# Substitutions in a nanobody designed against kinesin light chain

The target was a kinesin light chain sequence from Pleosporales: MALYSNGQYKAAEKLDVEVMKARKRVLGDEHPNTLFSMNNLASTYSSQGLWGKAKELQVQVMEARKRVLSDEHPYTLISMNNLAFTLQSQARHEEALALMVHSTQS

The starting nanobody, numbered sequentially like the target, was: QVQLQESGGGLVQAGGSLRLSCAASGSIFSIDLMGWYRQAPGKEREFVATIIWNGGPKYADSVKGRFTISRDNAKNTVYLQMNSLKPEDTAVYYCAVFRVSGGYGEIEEEYWGQGTQVTVSS

Predicted complex (target, then binder):
């Protein structure tokens, strides 16, 4: 069952980190299930506004899938889409902050 | 669930054109990844084209400049315009939809059509 609150985001993050670490140890960094875990953790970070952490994982997943599958593989394309969404979210946040600074300086 | 039905295949002379349609009988979202794949007899299924909400279309090198993928979200339909057809394009063409739950994350479900035959005679 998915977790739906801010407290549930922290619990989901802890679980995602544990799963990712176990899969890296047992399966390796580029195994499909390891990459799925990394992408899930990145989604959790993005939901928390932790776009730097999300981006770091999403770039790793995307690059691994390009190497193992191809640039056109559906999993690779979804990885590109996820990264783009994270970057858009970060850019919108930074723009909003910049507007707030301008309004206080007038 | 999504069910996919391809249409528009047939027999055509080399240099000709066909337009494939893939109608979905269920909800597809603008954020789903959609694509066309093909399989010639005795060969593995291969990528032809895909389209996703935040990127342009992607094409296999063998079809670039000749094929165009597009989608009509209001009609739940994806299209493949195939121009300058070659005998090497002869295959069963499959429509596919890759569902991403919530539009962000991983592919959770794959849906495939039954295929439509395209035959290009020399």
């Amino acid at each position: 069952m998915a977790l739906y609150s801010n407290g549930q985001y922290k619990a989901a993050e802890k679980l995602d980190v544990e799963v990712m670490k176990a899969r890296k140890r047992v399966l390796g960094d580029e195994h499909p299930n390891t990459l799925f875990s990394m992408n899930n953790l990145a989604s959790t970070y993005s939901s928390q506004g932790l776009w730097g952490k999300a981006k770091e994982l999403q770039v790793q997943v995307m690059e691994a899938r390009k190497r193992v599958l191809s640039d056109e593989h559906p999993y690779t394309l979804i990885s590109m889409n996820n990264l783009a969404f994270t970057l858009q979210s970060q850019a919108r946040h930074e723009e909003a902050l910049a507007l707030m600074v301008h309004s206080t300086q007038s | 669930q999504v069910q996919l039905q391809e249409s528009g295949g047939g027999l055509v002379q080399a240099g000709g054109s066909l337009r494939l349609s893939c109608a979905a009988s269920g909800s597809i979202f603008s954020i789903d990844l959609m694509g066309w794949y093909r399989q010639a007899p005795g060969k593995e299924r291969e990528f032809v084209a895909t389209i996703i909400w935040n990127g342009g279309p992607k094409y296999a090198d063998s079809v670039k400049g000749r094929f165009t993928i597009s989608r009509d979200n209001a009609k739940n339909t994806v299209y493949l315009q195939m121009n300058s057809l070659k005998p090497e394009d002869t295959a069963v063409y499959y429509c596919a939809v890759f569902r991403v739950s919530g539009g962000y994350g991983e592919i959770e479900e794959e849906y495939w059509g039954q295929g439509t035959q395209v035959t290009v005679s020399s």

All structures and outcomes here are computed predictions, not laboratory measurements.

## 1. Position 59

The first variant had histidine in place of Tyr59, a CDR2 residue that only grazed the target's Glu72. After this substitution, predicted affinity matched that of the starting design, which was retained. His59 made no steady contact, suggesting that this position contributed little.

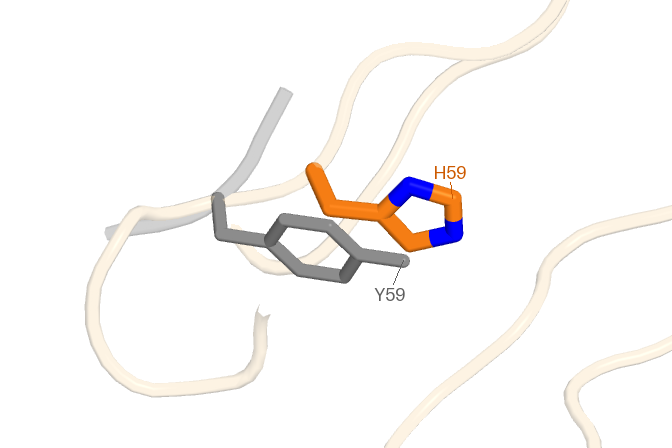
Histidine in place of Tyr59, with no target residue near enough to draw; close-ups show old side chains in gray, new ones in orange and target residues in blue. In every panel, a dashed line is a polar contact in that particular model; the discussion ignores those that don't recur across predictions.

## 2. Positions 52, 54, 98 and 106

This variant had leucine in place of Ile52, arginine in place of Asn54, alanine in place of Phe98 and leucine in place of Glu106. In CDR2, Ile52 lay against target Asn81 and Asn54 hydrogen-bonded to it. In CDR3, Phe98 touched target Pro74, while Glu106 rested on Phe36, hydrogen-bonded to Asn39 and formed a salt bridge with Arg65.

With these changes, predicted binding went down sharply. The binder could not be placed reliably, and no single substitution could be blamed.

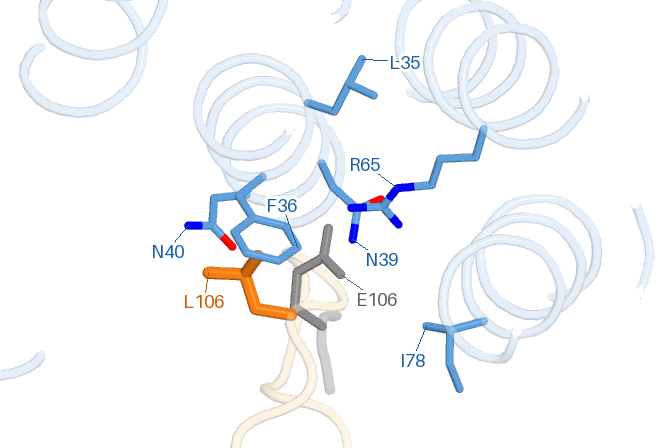
Leucine in place of Glu106 near target Phe36, Asn39 and Arg65, with the variant overlaid on the earlier pose.

## 3. Positions 53, 104 and 107

Here tyrosine stood in place of Trp53, asparagine in place of Tyr104 and phenylalanine in place of Ile107. Trp53 had hydrogen-bonded to target Asn81, and Tyr104 to Ser46; both rings touched Phe85. Ile107 had nestled against target Pro74, Tyr75 and Ile78.

For this variant, predicted affinity declined steeply. Its pose was uncertain, so the three effects could not be separated.

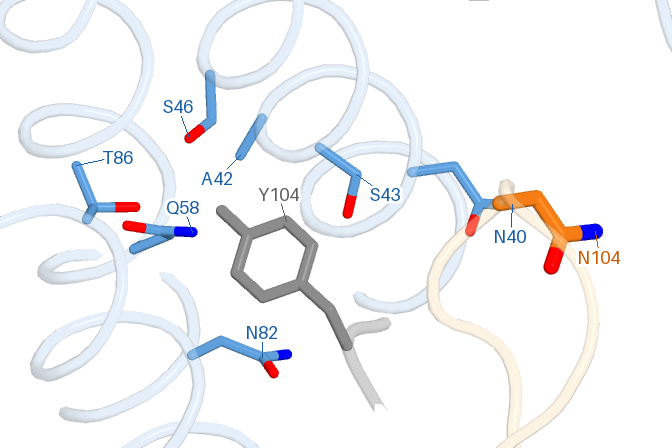
Asparagine in place of Tyr104 near target Ser43, Ser46 and Asn82, with the variant overlaid on the earlier pose.

## 4. Position 106

Leucine in place of Glu106, the partner of target Asn39 and Arg65, was next tested alone. Predicted association was strongly disfavored relative to the starting design, and no dependable pose emerged. Leucine can form neither a salt bridge nor a side-chain hydrogen bond, so the missing carboxylate was the likely cause. This change could by itself have accounted for variant 2.

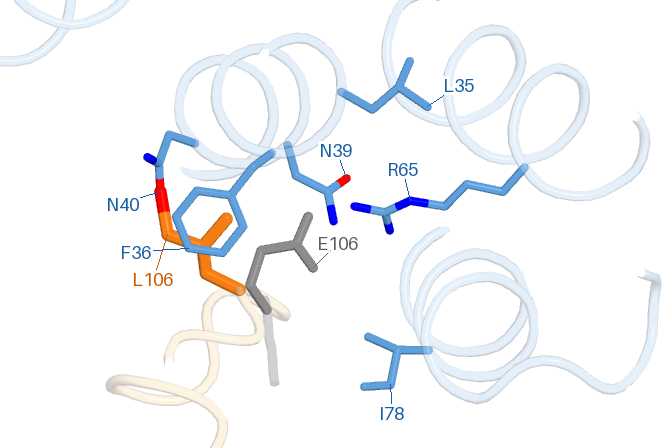
Leucine in place of Glu106 beside target Phe36, Asn39 and Arg65.

## 5. Positions 33, 100 and 105

This variant had phenylalanine in place of Leu33, serine in place of Val100 and leucine in place of Gly105. Leu33, in CDR1, had touched target Pro74, Leu77 and Ile78. Val100 also met Ile78, and the Gly105 backbone hydrogen-bonded to target Asn39 and Asn82.

The combination seemed to hurt predicted binding severely, leaving the pose unresolved. Crowding at 33 or 105, or lost nonpolar contact at 100, might have contributed.

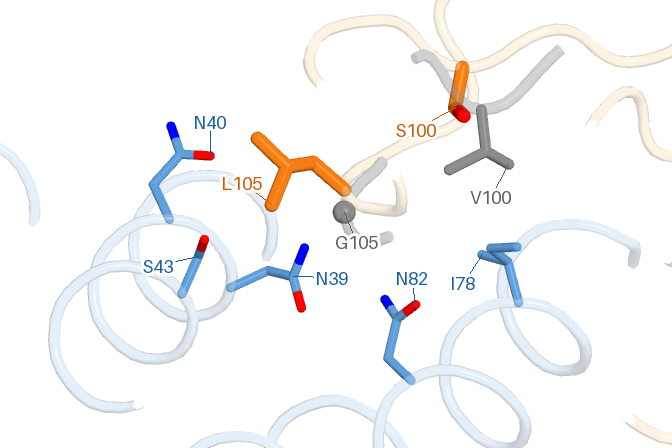
Leucine in place of Gly105 and serine in place of Val100, near target Asn39, Ile78 and Asn82.

## 6. Positions 33, 104, 105 and 107

Isoleucine was put in place of Leu33, phenylalanine in place of both Tyr104 and Gly105, and tyrosine in place of Ile107. Leu33 and Ile107 had shared target Pro74 and Ile78, while Tyr104 and Gly105 both met Asn82.

After these substitutions, the binder showed a loss in predicted affinity and had no well-defined pose. A side chain at 105 may again have disturbed a close backbone approach, though this was never tested alone.

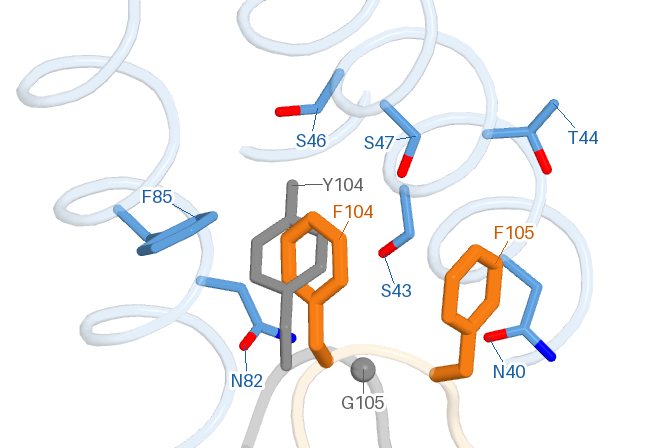
Phenylalanine in place of Tyr104 and Gly105, near target Ser43, Ser46, Asn82 and Phe85.

## 7. Positions 54, 98, 106 and 107

This variant had glutamate in place of Asn54, isoleucine in place of Phe98, leucine in place of Glu106 and valine in place of Ile107. The old residues had contacted target Asn81, Pro74, Arg65 and Tyr75, respectively, among others.

When these changes were made, predicted binding fell steeply and the placement became unreliable. Leu106 alone had done the same, so little was learned about the other three.

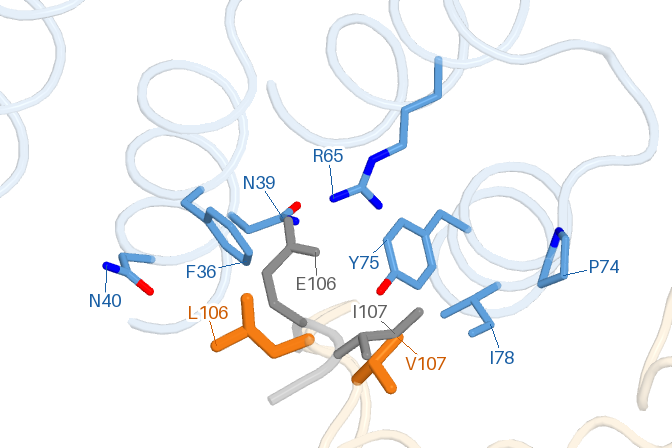
Leucine in place of Glu106 and valine in place of Ile107, near target Asn39, Arg65, Tyr75 and Ile78.

## 8. Positions 50, 54, 59 and 106

Aspartate stood in place of Thr50, serine in place of Asn54, proline in place of Tyr59 and aspartate in place of Glu106. Thr50, in CDR2, had lain against target Leu77; the others had met Asn81, Glu72 and the Asn39–Arg65 site, respectively.

For this variant, computed affinity declined greatly, with no trustworthy pose. The shorter Asp106 may have fallen short of target Arg65, but a charge beside Leu77 or a proline in the backbone could also have been responsible.

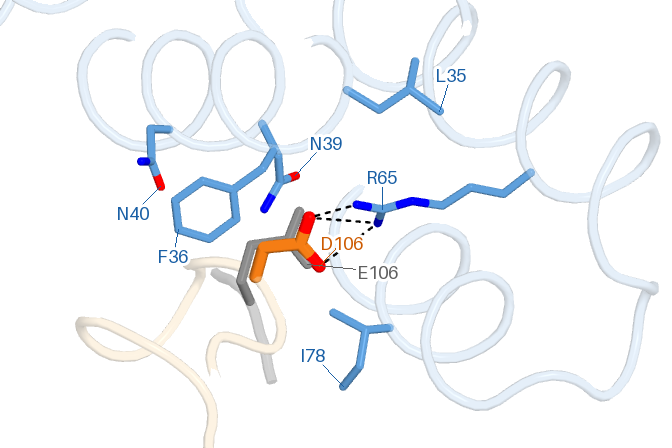
Aspartate in place of Glu106 beside target Phe36, Asn39 and Arg65.

## 9. Position 52

The only substitution was histidine in place of Ile52, which had rested on target Asn81. Predicted association was disfavored relative to the starting design, and the binder's position was uncertain. A flat, polar ring perhaps fitted this helical surface less well than an aliphatic side chain.

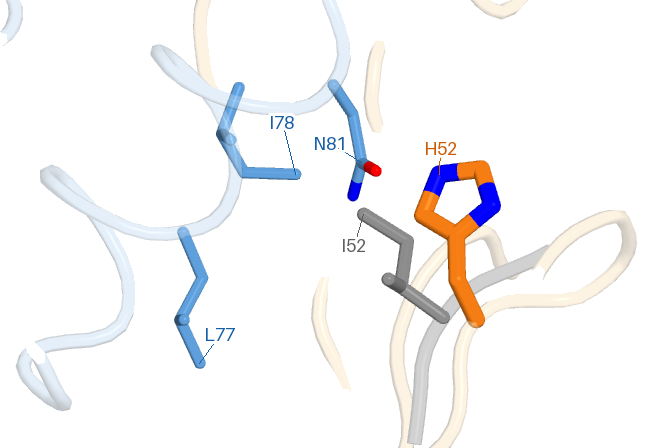
Histidine in place of Ile52 near target Leu77, Ile78 and Asn81.

## 10. Position 107

This variant had tyrosine in place of Ile107, which had contacted target Pro74, Tyr75 and Ile78. The substitution seemed to hurt predicted binding greatly, and no reliable pose was found. The larger ring may have been hard to accommodate in the starting design's particular arrangement.

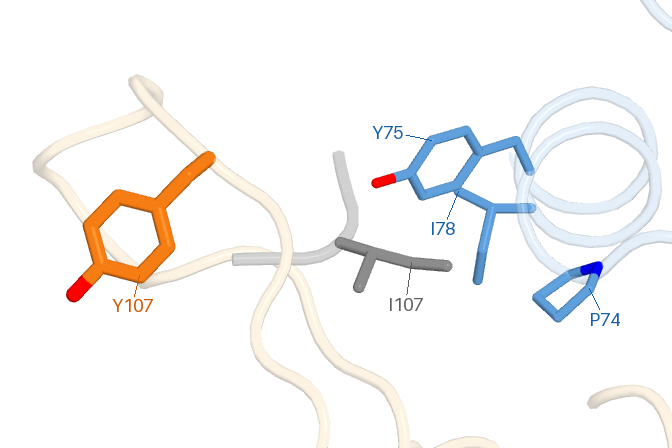
Tyrosine in place of Ile107 near target Pro74, Tyr75 and Ile78, with the variant overlaid on the earlier pose.

## 11. Positions 52, 59, 103 and 106

Threonine was put in place of Ile52, phenylalanine in place of Tyr59, alanine in place of Gly103 and proline in place of Glu106. Ile52 had touched target Asn81, which Gly103 only brushed. Tyr59 had skimmed target Glu72, and Glu106 had paired with Arg65.

Afterward, the binder showed a large loss in predicted affinity and no settled pose. Proline removed the carboxylate and restricts the backbone, making it a plausible but unproven cause.

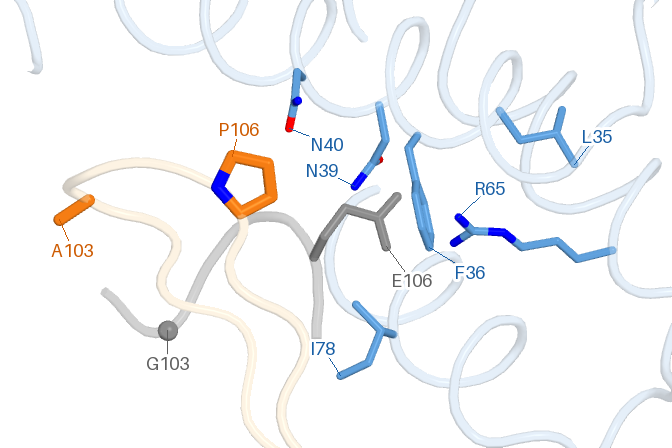
Proline in place of Glu106 and alanine in place of Gly103, with target Phe36, Asn39 and Arg65, overlaid on the earlier pose.

## 12. Positions 50, 59 and 106

This variant had glutamine in place of Thr50, arginine in place of Tyr59 and glutamine in place of Glu106, whose target neighbors had included Leu77, Glu72 and Arg65, respectively.

With these changes, predicted binding went far down and the pose was indeterminate. Glutamine keeps glutamate's length without its charge, so the result was consistent with a need for the salt bridge, although the other substitutions clouded the inference.

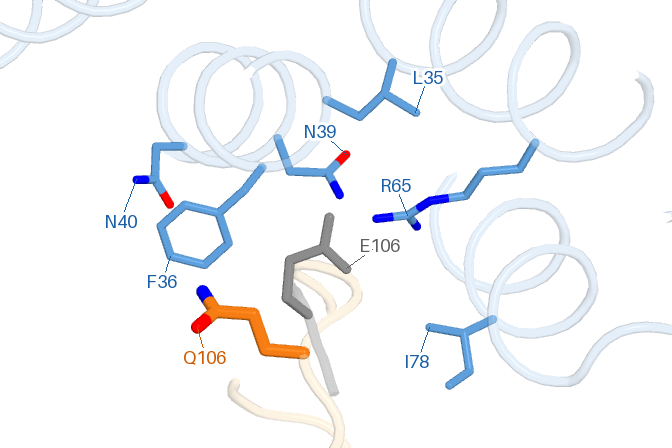
Glutamine in place of Glu106 beside target Phe36, Asn39 and Arg65.

## 13. Positions 31, 52 and 53

Arginine stood in place of Ile31, leucine in place of Ile52 and tyrosine in place of Trp53. Ile31, in CDR1, had made no steady contact. Ile52 and Trp53 had both met target Asn81, and Trp53 also touched Phe85.

For this variant, predicted affinity improved, and it became the best design so far. The pose shifted, with Arg31 lying against target Phe85 and Leu52 against Met80. Tyr53 contacted target Ala84 and Phe85 and hydrogen-bonded to Gln88 and, through a backbone bond, to Asn81. Binder Phe47 gained target Leu77 and Lys58 gained Asp71 and Met80, while Leu33 left Pro74.

Broader coverage of this helix probably helped, though no substitution was isolated. Leu52 and Tyr53 had appeared in variants 2 and 3, showing that a poor combination need not condemn each member.

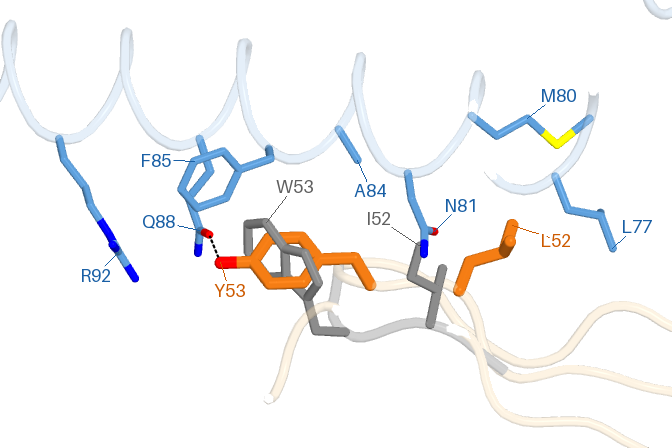
Tyrosine in place of Trp53 and leucine in place of Ile52, near target Met80, Asn81, Phe85 and Gln88, with the old binder overlaid on the new pose.

## 14. Position 107

Variant 13 received leucine in place of Ile107, which still touched target Pro74, Tyr75 and Ile78. Predicted association was favored over the best design so far, and the substitution was carried forward.

Leu107 kept target Tyr75 and Ile78 but not Pro74. Binder Leu33 and Leu52 gained target Asn81, and Tyr104 gained Asn40. Meanwhile, the Tyr53 hydrogen bond to target Gln88 disappeared and Lys58 loosened from Asp71 and Leu77. Leucine branches farther from the backbone than isoleucine, which may have let the loops settle more comfortably.

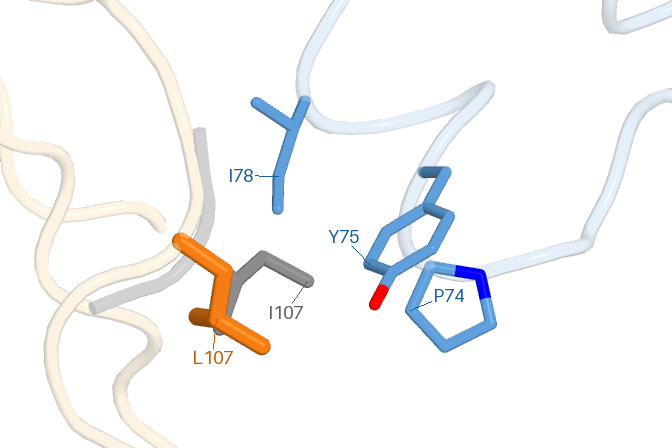
Leucine in place of Ile107 beside target Pro74, Tyr75 and Ile78.

## 15. Positions 56, 58, 104 and 108

This variant had asparagine in place of Gly56, phenylalanine in place of Lys58, phenylalanine in place of Tyr104 and lysine in place of Glu108. Gly56 and Glu108 had lacked steady contacts, and Lys58 only skimmed target Asp71, Leu77 and Met80. Tyr104 had touched target Asn40 and made a backbone hydrogen bond to Ser43.

The combination seemed to help predicted binding and became the best design so far. Phe58 settled against target Asp71, Leu77 and Met80, Phe104 made backbone hydrogen bonds to Asn39 and Ser43, and binder Asn54 reached Gln88. Asn56 and Lys108 made no lasting contact. A ring covering nonpolar Leu77 and Met80 offered a plausible explanation, but the credit belonged to the group.

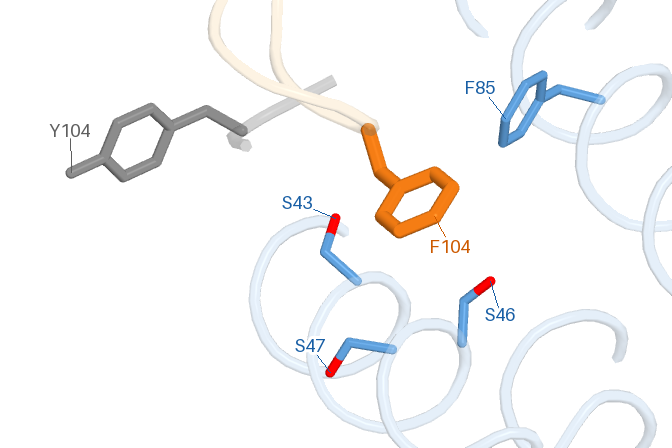
Phenylalanine in place of Tyr104 near target Ser43, Ser46 and Phe85, with the old binder overlaid on the new pose.

## 16. Position 107

Variant 15 received tyrosine in place of Leu107, which lay against target Tyr75 and Ile78. Afterward, predicted affinity was level with the best design so far, so leucine stayed.

Tyr107 kept both contacts. Binder Phe104 gained target Ala42, Gln58 and Asn82, but the backbone hydrogen bonds from Phe104 to Ser43 and Gly105 to Asn82 were lost, as was Glu106's packing against Asn39. The contrast with variant 10 suggested that tolerance for tyrosine depended on the surrounding design.

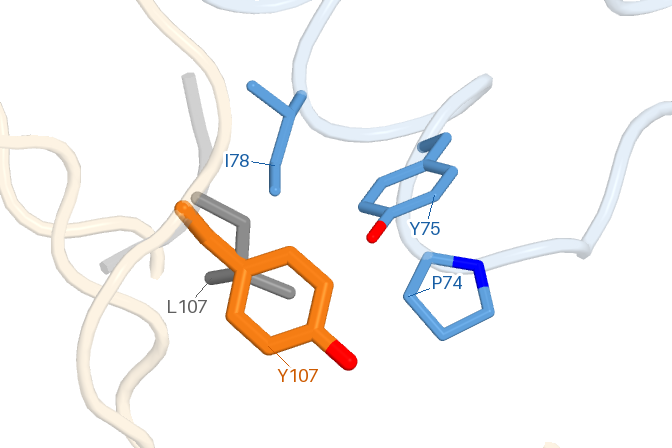
Tyrosine in place of Leu107 beside target Pro74, Tyr75 and Ile78.

## 17. Position 58

This variant had tyrosine in place of Phe58, which covered target Asp71, Leu77 and Met80. With this change, predicted binding stayed put, and phenylalanine was retained.

Tyr58 kept target Leu77 and Met80 but lost Asp71. Binder Phe104 and Gly105 exchanged contacts as in variant 16, and Tyr53 lost a hydrogen bond to target Arg92. The ring apparently served equally well with or without a hydroxyl.

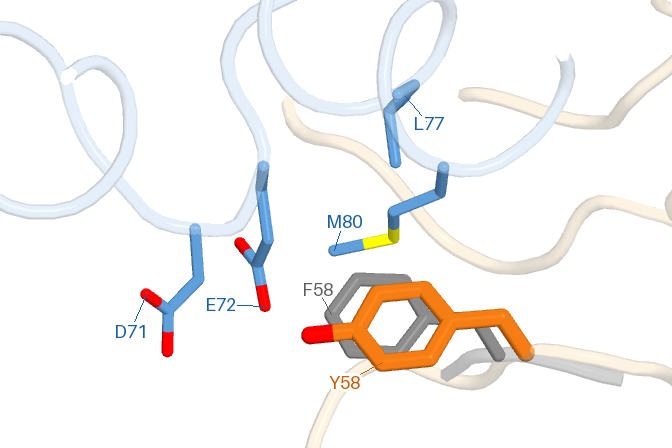
Tyrosine in place of Phe58 near target Asp71, Glu72, Leu77 and Met80.

## The resulting design

The best design overall was variant 15: QVQLQESGGGLVQAGGSLRLSCAASGSIFSRDLMGWYRQAPGKEREFVATILYNGNPFYADSVKGRFTISRDNAKNTVYLQMNSLKPEDTAVYYCAVFRVSGGFGELKEEYWGQGTQVTVSS

It carried Arg31, Leu52, Tyr53, Asn56, Phe58, Phe104, Leu107 and Lys108. Its predicted binding was far better than that of the starting design, although the modelled interface was only moderately confident.

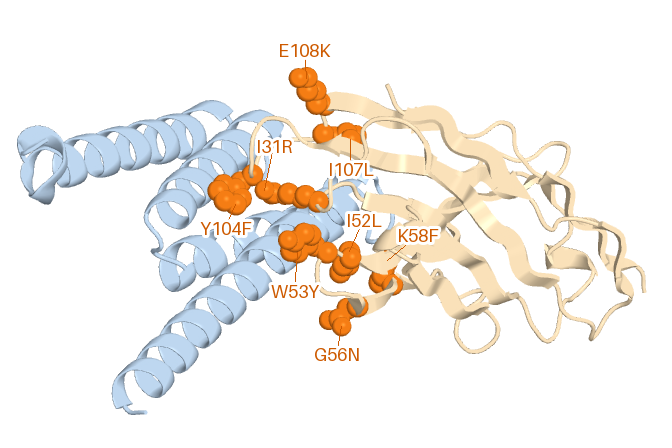
The final complex, with the target pale blue, the binder pale orange and side chains differing from the start as orange spheres.

## What the predictions favored

The predictions favored glutamate at binder position 106, paired with target Arg65 and Asn39. Every variant lacking it fared far worse, though only leucine was tested alone. They also favored keeping Gly105, whose backbone bonded to target Asn82, beside an aromatic residue at 104.

The target's nonpolar stretch from Pro74 to Met80 was best met by aliphatic residues at binder positions 33, 52, 100 and 107, with aromatic rings at 47, 58 and 98. Leucine was preferred to isoleucine at 107, and either phenylalanine or tyrosine served at 58. Farther along that helix, the favored design combined packing with hydrogen bonds: binder Arg31 engaged target Asn81, Asn82 and Phe85, while Tyr53 spanned Asn81 to Arg92.

The predictions argued against losing Glu106, against histidine at 52 and, less certainly, against bulky side chains at 105. Tyrosine at 107 was costly in the starting design and brought no gain in the final one.